User: The target is the DUF177 domain-containing protein from Eubacterium.

Target sequence: MLIDLSTLISDNSKTCTVDTEIEAKTFDINGFKYPYEDGKVNILFKCEDGKLKIIGQIKATIIMLCDRCLSDVKKQFDIAYNNEIDMNETGLQTGADEEYPFIEDKQFCTEQFVYNEILTRLPMKVLCKEDCKGLCPKCGKNLNDGSCNCERAEIDPRMSKFQDVFNQFKEV

Starting binder: QSFIEMFSEFLRENGMEKIEEFLRKAVEKYGHQYMYPYLKFMILNETNPEIKEALLRLLELFVEYVKRKNQ

Predicted complex (target, then binder):
Amino acid sequence: MLIDLSTLISDNSKTCTVDTEIEAKTFDINGFKYPYEDGKVNILFKCEDGKLKIIGQIKATIIMLCDRCLSDVKKQFDIAYNNEIDMNETGLQTGADEEYPFIEDKQFCTEQFVYNEILTRLPMKVLCKEDCKGLCPKCGKNLNDGSCNCERAEIDPRMSKFQDVFNQFKEV
Amino acid sequence: QSFIEMFSEFLRENGMEKIEEFLRKAVEKYGHQYMYPYLKFMILNETNPEIKEALLRLLELFVEYVKRKNQ
């Protein structure tokens, strides 16, 4: 959804409010696609003395994968945004500014705003629970759901072992 | 020729049936727990969009395989 800020910025004493659902079906990062379960954004825009004030709230849930057992994990975001942008000291009066990728040509993109704010709050590691037992190395059983009879597998996180398997596969 | 180059060529030149065969053999030898982190690492470091898409499809297949095993 694009919101035209032109009249708000030129009038310099008005406010604008937006309440909308997140229209995107997935949160997409580096080719990975994570479904939204739900999402809403509300934003108040206020322009005064050449300064654009943005007060927003993002409430969203995305479905991610546990890094150890690959089960679905609901990640909930409740983001409060409050920023004041000096329109005279940015490129936003004439086009765009790198710091504010969600504003271009005085158009505010709600999808880009939501993306930017969620992106900065993504966890580096996603687990279904802190003590996730992961998958059995040998049979692939989710060890959070029970045990298997497999012997303890050799654990080697180094990339060279995957490369060796590929080289052997290619030789055949 | 580097591993990345050879593996990228393999992904470009082969159909999904052969790629799935490789996936099954890799999992048997090096274990399920390393496949997901390793594929993520390769995807994050891949700059060629065609190869990146093939790796993402391979990751999707691995996720489906694991989920099917644990139904």

Model: All structures and outcomes here come from computational prediction, not from laboratory measurement.

User: The first design changes the binder's H to V at position 32 and P to L at 37. H32 touches target L135, C139 and G140 and hydrogen-bonds to the P137 and G140 backbone; P37 has no steady contact.

Model: Predicted binding is weaker, so the starting binder remains the template, the best design so far. V32 keeps the backbone-to-backbone bond with target P137, and L37 finds no lasting partner. Losing histidine's side-chain hydrogen bonds may be the cost.

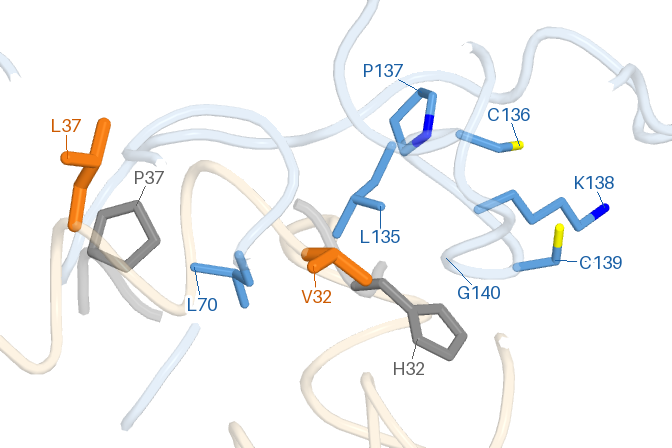
H to V at 32 and P to L at 37 near target L135 to G140, with old side chains gray, new ones orange and target residues blue. In every panel, a dashed line is a polar contact in that particular model; the description keeps to bonds found in a majority of the models.

User: What about H to V at 32 with Q to E at 33? Binder Q33 rests against target P137.

Model: This pair is expected to reduce affinity. E33 still touches target P137 but gains no salt bridge, so apparently nothing offsets histidine's lost bonds.

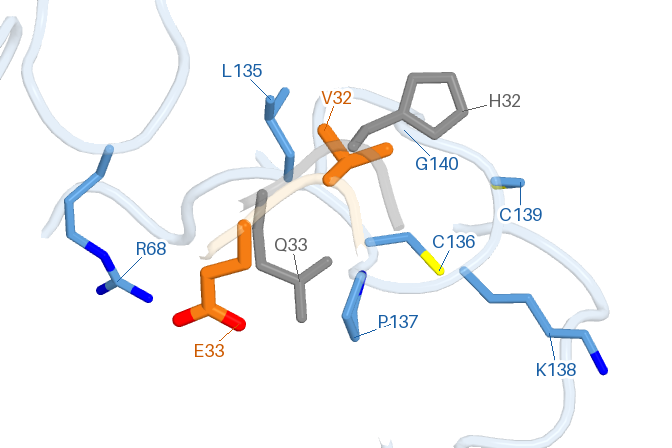
H to V at 32 and Q to E at 33, with target R68 and P137.

User: And V to L at 27 with H to R at 32? Binder V27 only grazes target P137.

Model: Predicted binding is much weaker, and the complex has no reliable arrangement. Arginine may fit poorly against the target's P137 loop, though neither replacement is isolated.

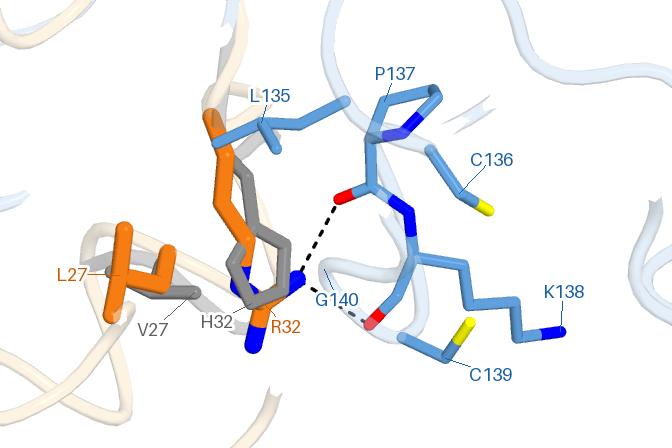
H to R at 32 and V to L at 27, near target L135 to G140.

User: Next is Y to P at 38 with L to G at 56. Binder Y38 contacts target M159, and L56 contacts target G31 and F32.

Model: Affinity is expected to drop sharply, with the binder's placement uncertain. Proline and glycine both tend to destabilize helices, and glycine also removes a hydrophobic contact.

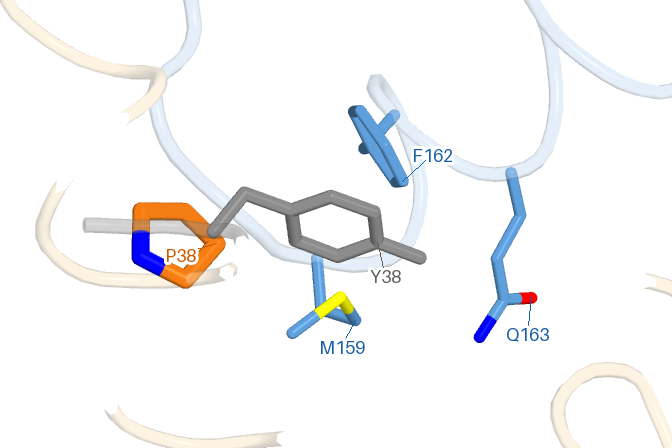
Y to P at 38, with target M159, F162 and Q163.

User: How about H to L at 32 and L to M at 59? Binder L59 lies against target F32.

Model: Predicted binding is far weaker. L32 lacks histidine's side-chain bonds, M59 only brushes target F32, and binder Y36 loses target L65. Both patches probably loosen.

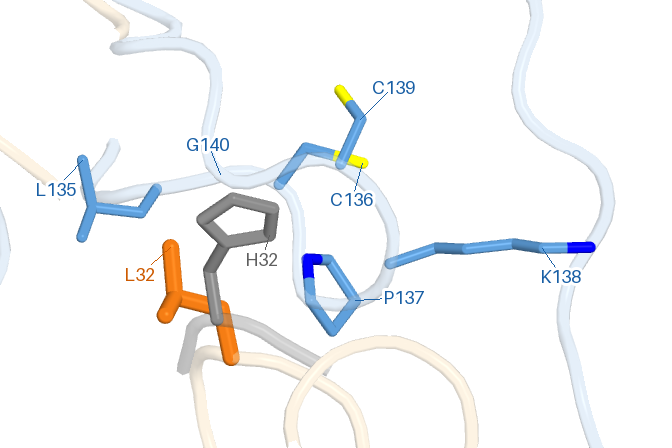
H to L at 32, beside target L135 to G140.

User: Suppose Q to E at 33, by target P137, joins P to L at 37, which lacks a steady contact.

Model: Predicted binding is stronger, and this becomes the template. E33 forms a salt bridge with target R68 and L37 reaches target D67, although binder H32 loses its hydrogen bonds to P137. Leucine may also steady the helix better than proline, but the credit cannot be divided.

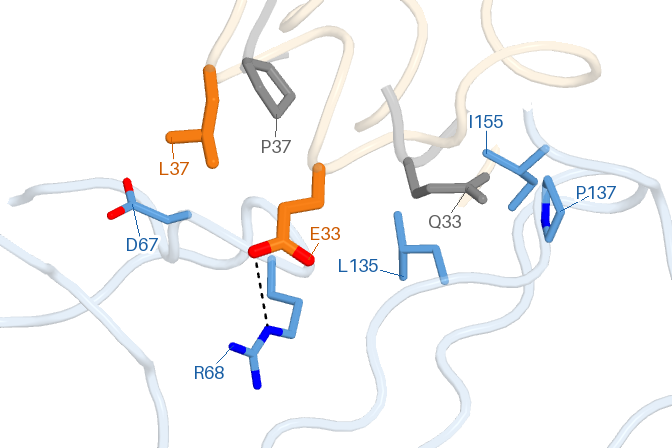
Q to E at 33 and P to L at 37, with target D67, R68 and P137.

User: Now Y to R at 30 and Y to I at 36. Binder Y30 touches target D156, K161, F162 and V165, with hydrogen bonds to the backbone there; Y36 touches target L65, D67 and L70.

Model: A large loss of affinity is expected, and no dependable binding mode emerges. Isoleucine may cover the target's leucines poorly, or arginine's charge may be unwelcome.

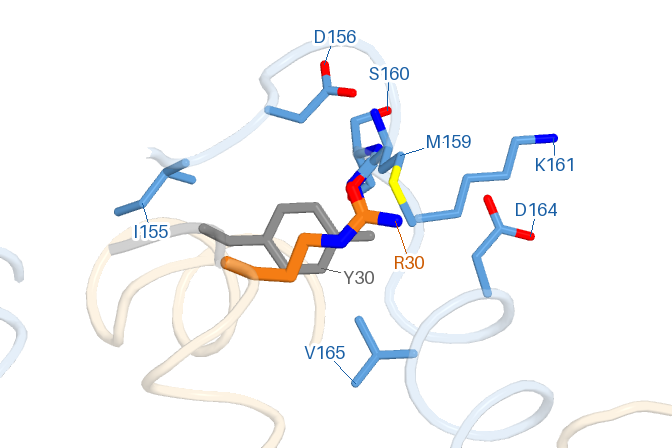
Y to R at 30, near target M159, K161 and V165.

User: What of V to L at 27 with H to V at 32? Binder V27 now touches target P137, and H32 touches L135 and P137.

Model: These replacements are expected to enhance affinity, and both carry forward. The binder shifts: V32 makes a backbone bond with target P137 and touches G140, binder F3 moves to target C139, and L27 has no steady contact. Histidine had already lost its bonds to P137, which may explain why valine is acceptable here.

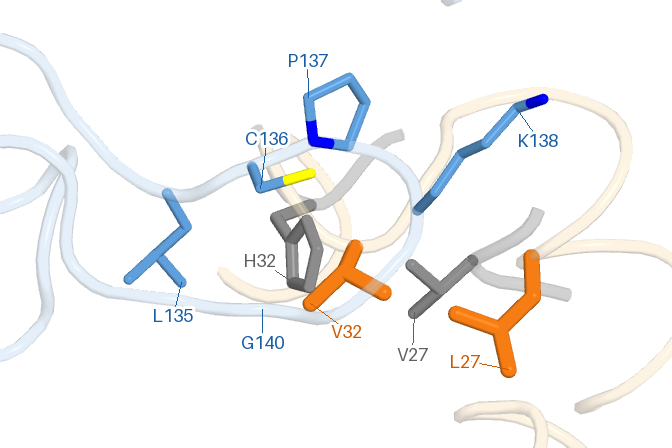
H to V at 32 and V to L at 27 near target P137 and G140, with the old binder laid onto the new pose.

User: Consider L to F at 37 and K to F at 40. Binder L37 touches target D67, Q163 and F166; K40 touches target F32 and F166 and forms a salt bridge with D67.

Model: Predicted binding becomes much weaker. The binder moves, F37 has no lasting contact, and F40 meets target F32 and Y34 but cannot pair with D67. Lost charge pairing and added bulk are plausible causes.

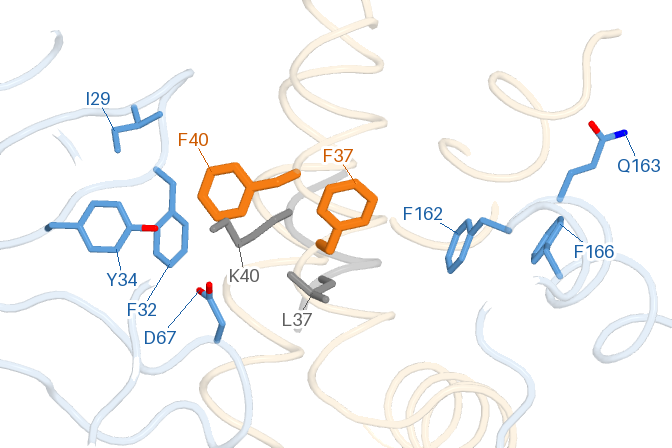
K to F at 40 and L to F at 37, with target F32, Y34 and D67.

User: What about E to D at 21 and L to A at 23? Neither binder residue steadily touches the template's target.

Model: Predicted binding is stronger, making this the new template. D21 and A23 also lack steady target contacts, so the contacts do not explain the gain.

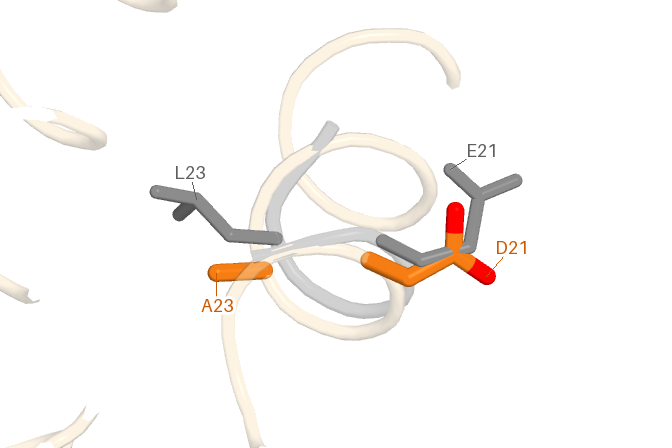
E to D at 21 and L to A at 23, with no target residue close enough to draw.

User: Then I to E at 51 and L to Q at 56? Binder I51 has no regular partner, while L56 sits against target G31 and F32.

Model: They are expected to reduce affinity greatly. The binder shifts, E51 remains unengaged, and Q56 hydrogen-bonds to the target's G31 backbone but loses F32. That bond is probably a poor substitute for hydrophobic packing.

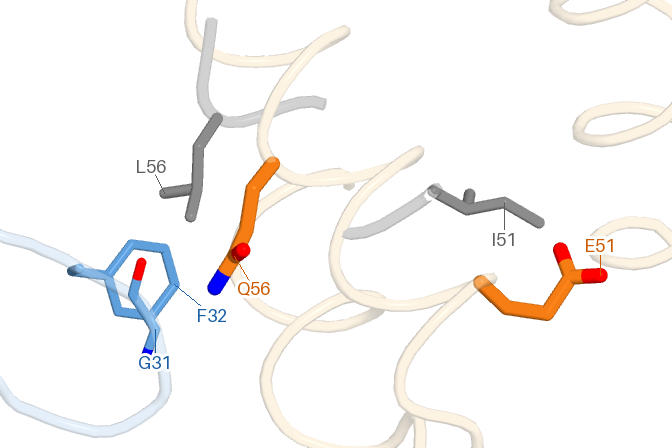
L to Q at 56 and I to E at 51, with target G31 and F32.

User: And F to I at 3 with V to M at 32? Binder F3 touches target C139 and G140; V32 touches P137 and G140.

Model: Predicted binding is essentially unchanged, so the template stays. I3 retains target C139, and M32 keeps valine's contacts. The bond to P137 uses the binder's backbone, which may explain the tolerance.

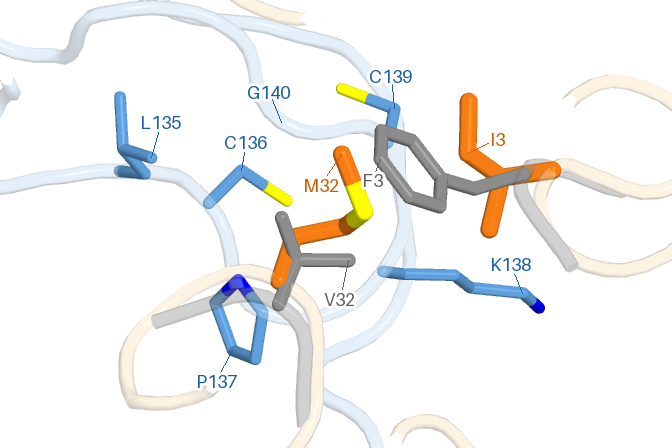
V to M at 32 and F to I at 3, near target P137, C139 and G140.

User: How do Y to Q at 36 and V to L at 66 fare? Binder Y36 covers target L65, D67 and L70; V66 meets target L70 and L135.

Model: Predicted binding is far weaker, with no trustworthy placement. Both designs replacing Y36 fare badly, suggesting its ring matters, though each carries another replacement.

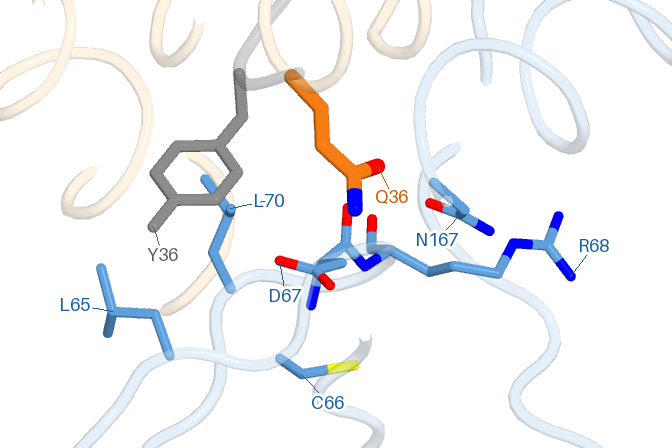
Y to Q at 36 near target L65, D67 and L70, with the variant laid onto the earlier design's pose.

User: Take K to I at 69 and N to Y at 70. Binder K69 skims target C139; N70 hydrogen-bonds to the target's G140 and N142 backbone and touches K141.

Model: Expected affinity falls steeply, and the arrangement is unresolved. Tyrosine probably cannot reproduce the small amide's hydrogen bonds, though isoleucine may contribute.

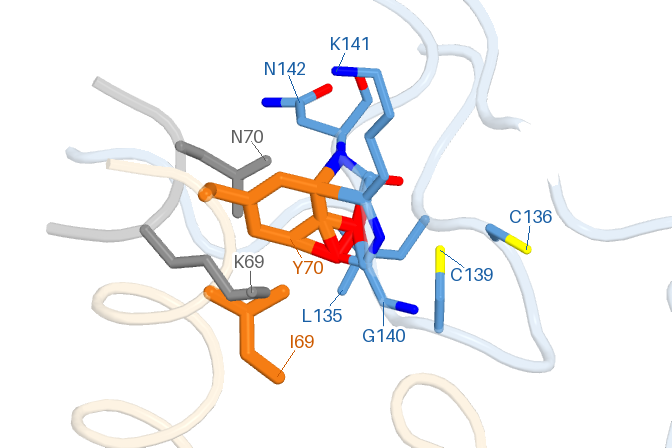
N to Y at 70 and K to I at 69, beside target C139 to N142.

User: What about Y to R at 30 with K to E at 69? Binder Y30 now contacts target M159, F162 and F166, while K69 hardly reaches C139.

Model: Again predicted binding is much weaker, without a credible binding mode. Arginine may suit that hydrophobic patch poorly, but the charge reversal at 69 could also matter.

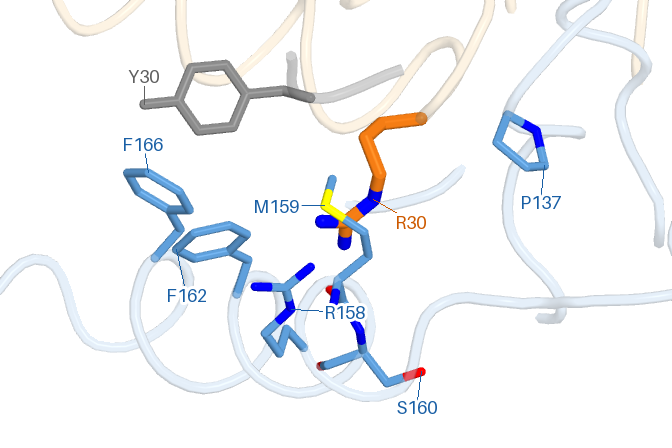
Y to R at 30 near target M159, F162 and F166, with the variant laid onto the earlier design's pose.

User: And Y to A at 30, by that same patch, with E to D at 33? Binder E33 pairs with target R68 and touches P137.

Model: Predicted binding holds about level, and the template stays. A30 has no steady contact, and D33 touches target L135 and P137 without the salt bridge. Neither the ring nor the bridge seems essential, so any harm from arginine at 30 probably reflects its charge or size.

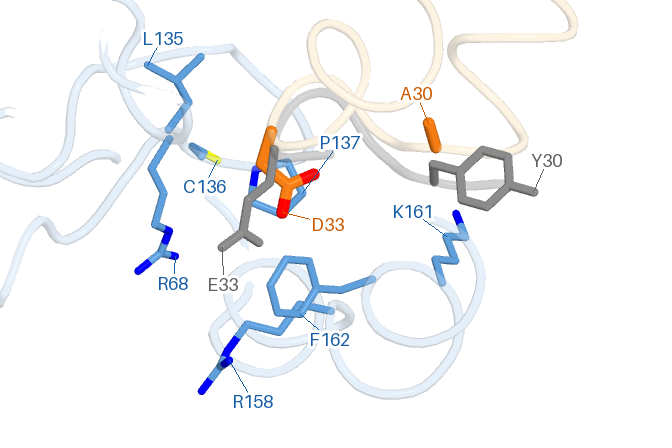
E to D at 33 and Y to A at 30, with target R68, P137 and F162.

User: Which design is best overall, and what does this target want?

Model: The best carries D21, A23, L27, V32, E33 and L37, and its predicted binding is much stronger than the starting binder's, with a confidently modelled interface.

Final binder: QSFIEMFSEFLRENGMEKIEDFARKALEKYGVEYMYLYLKFMILNETNPEIKEALLRLLELFVEYVKRKNQ

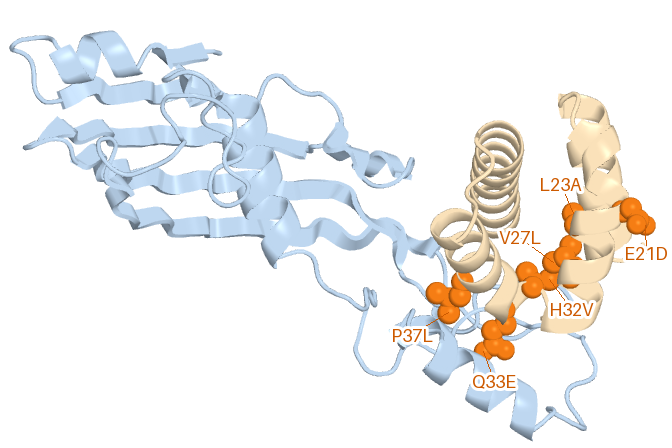
The final complex, with the target pale blue, the binder pale orange and side chains differing from the start as orange spheres.

The predictions favor hydrophobic binder residues at 43, 44, 56 and 59 around target F32, and Y36, F62, V63 and V66 over the target's L65 and L70 patch. They retain binder K40 and K67 opposite target D67 and D72, and N70 bonding to the target's G140 and N142 backbone. Several of these positions are never varied, so only contacts support them.

Binder E33 and L37 are favored together. With them in place, valine or methionine suits position 32 against target P137, while positions 3, 30 and 33 allow some variation.

Since replacements come in pairs, the cautions are tentative. The predictions disfavor designs with arginine at binder 30 or 32, proline at 38, glycine or glutamine at 56, phenylalanine at 37 and 40, or the loss of Y36 or N70.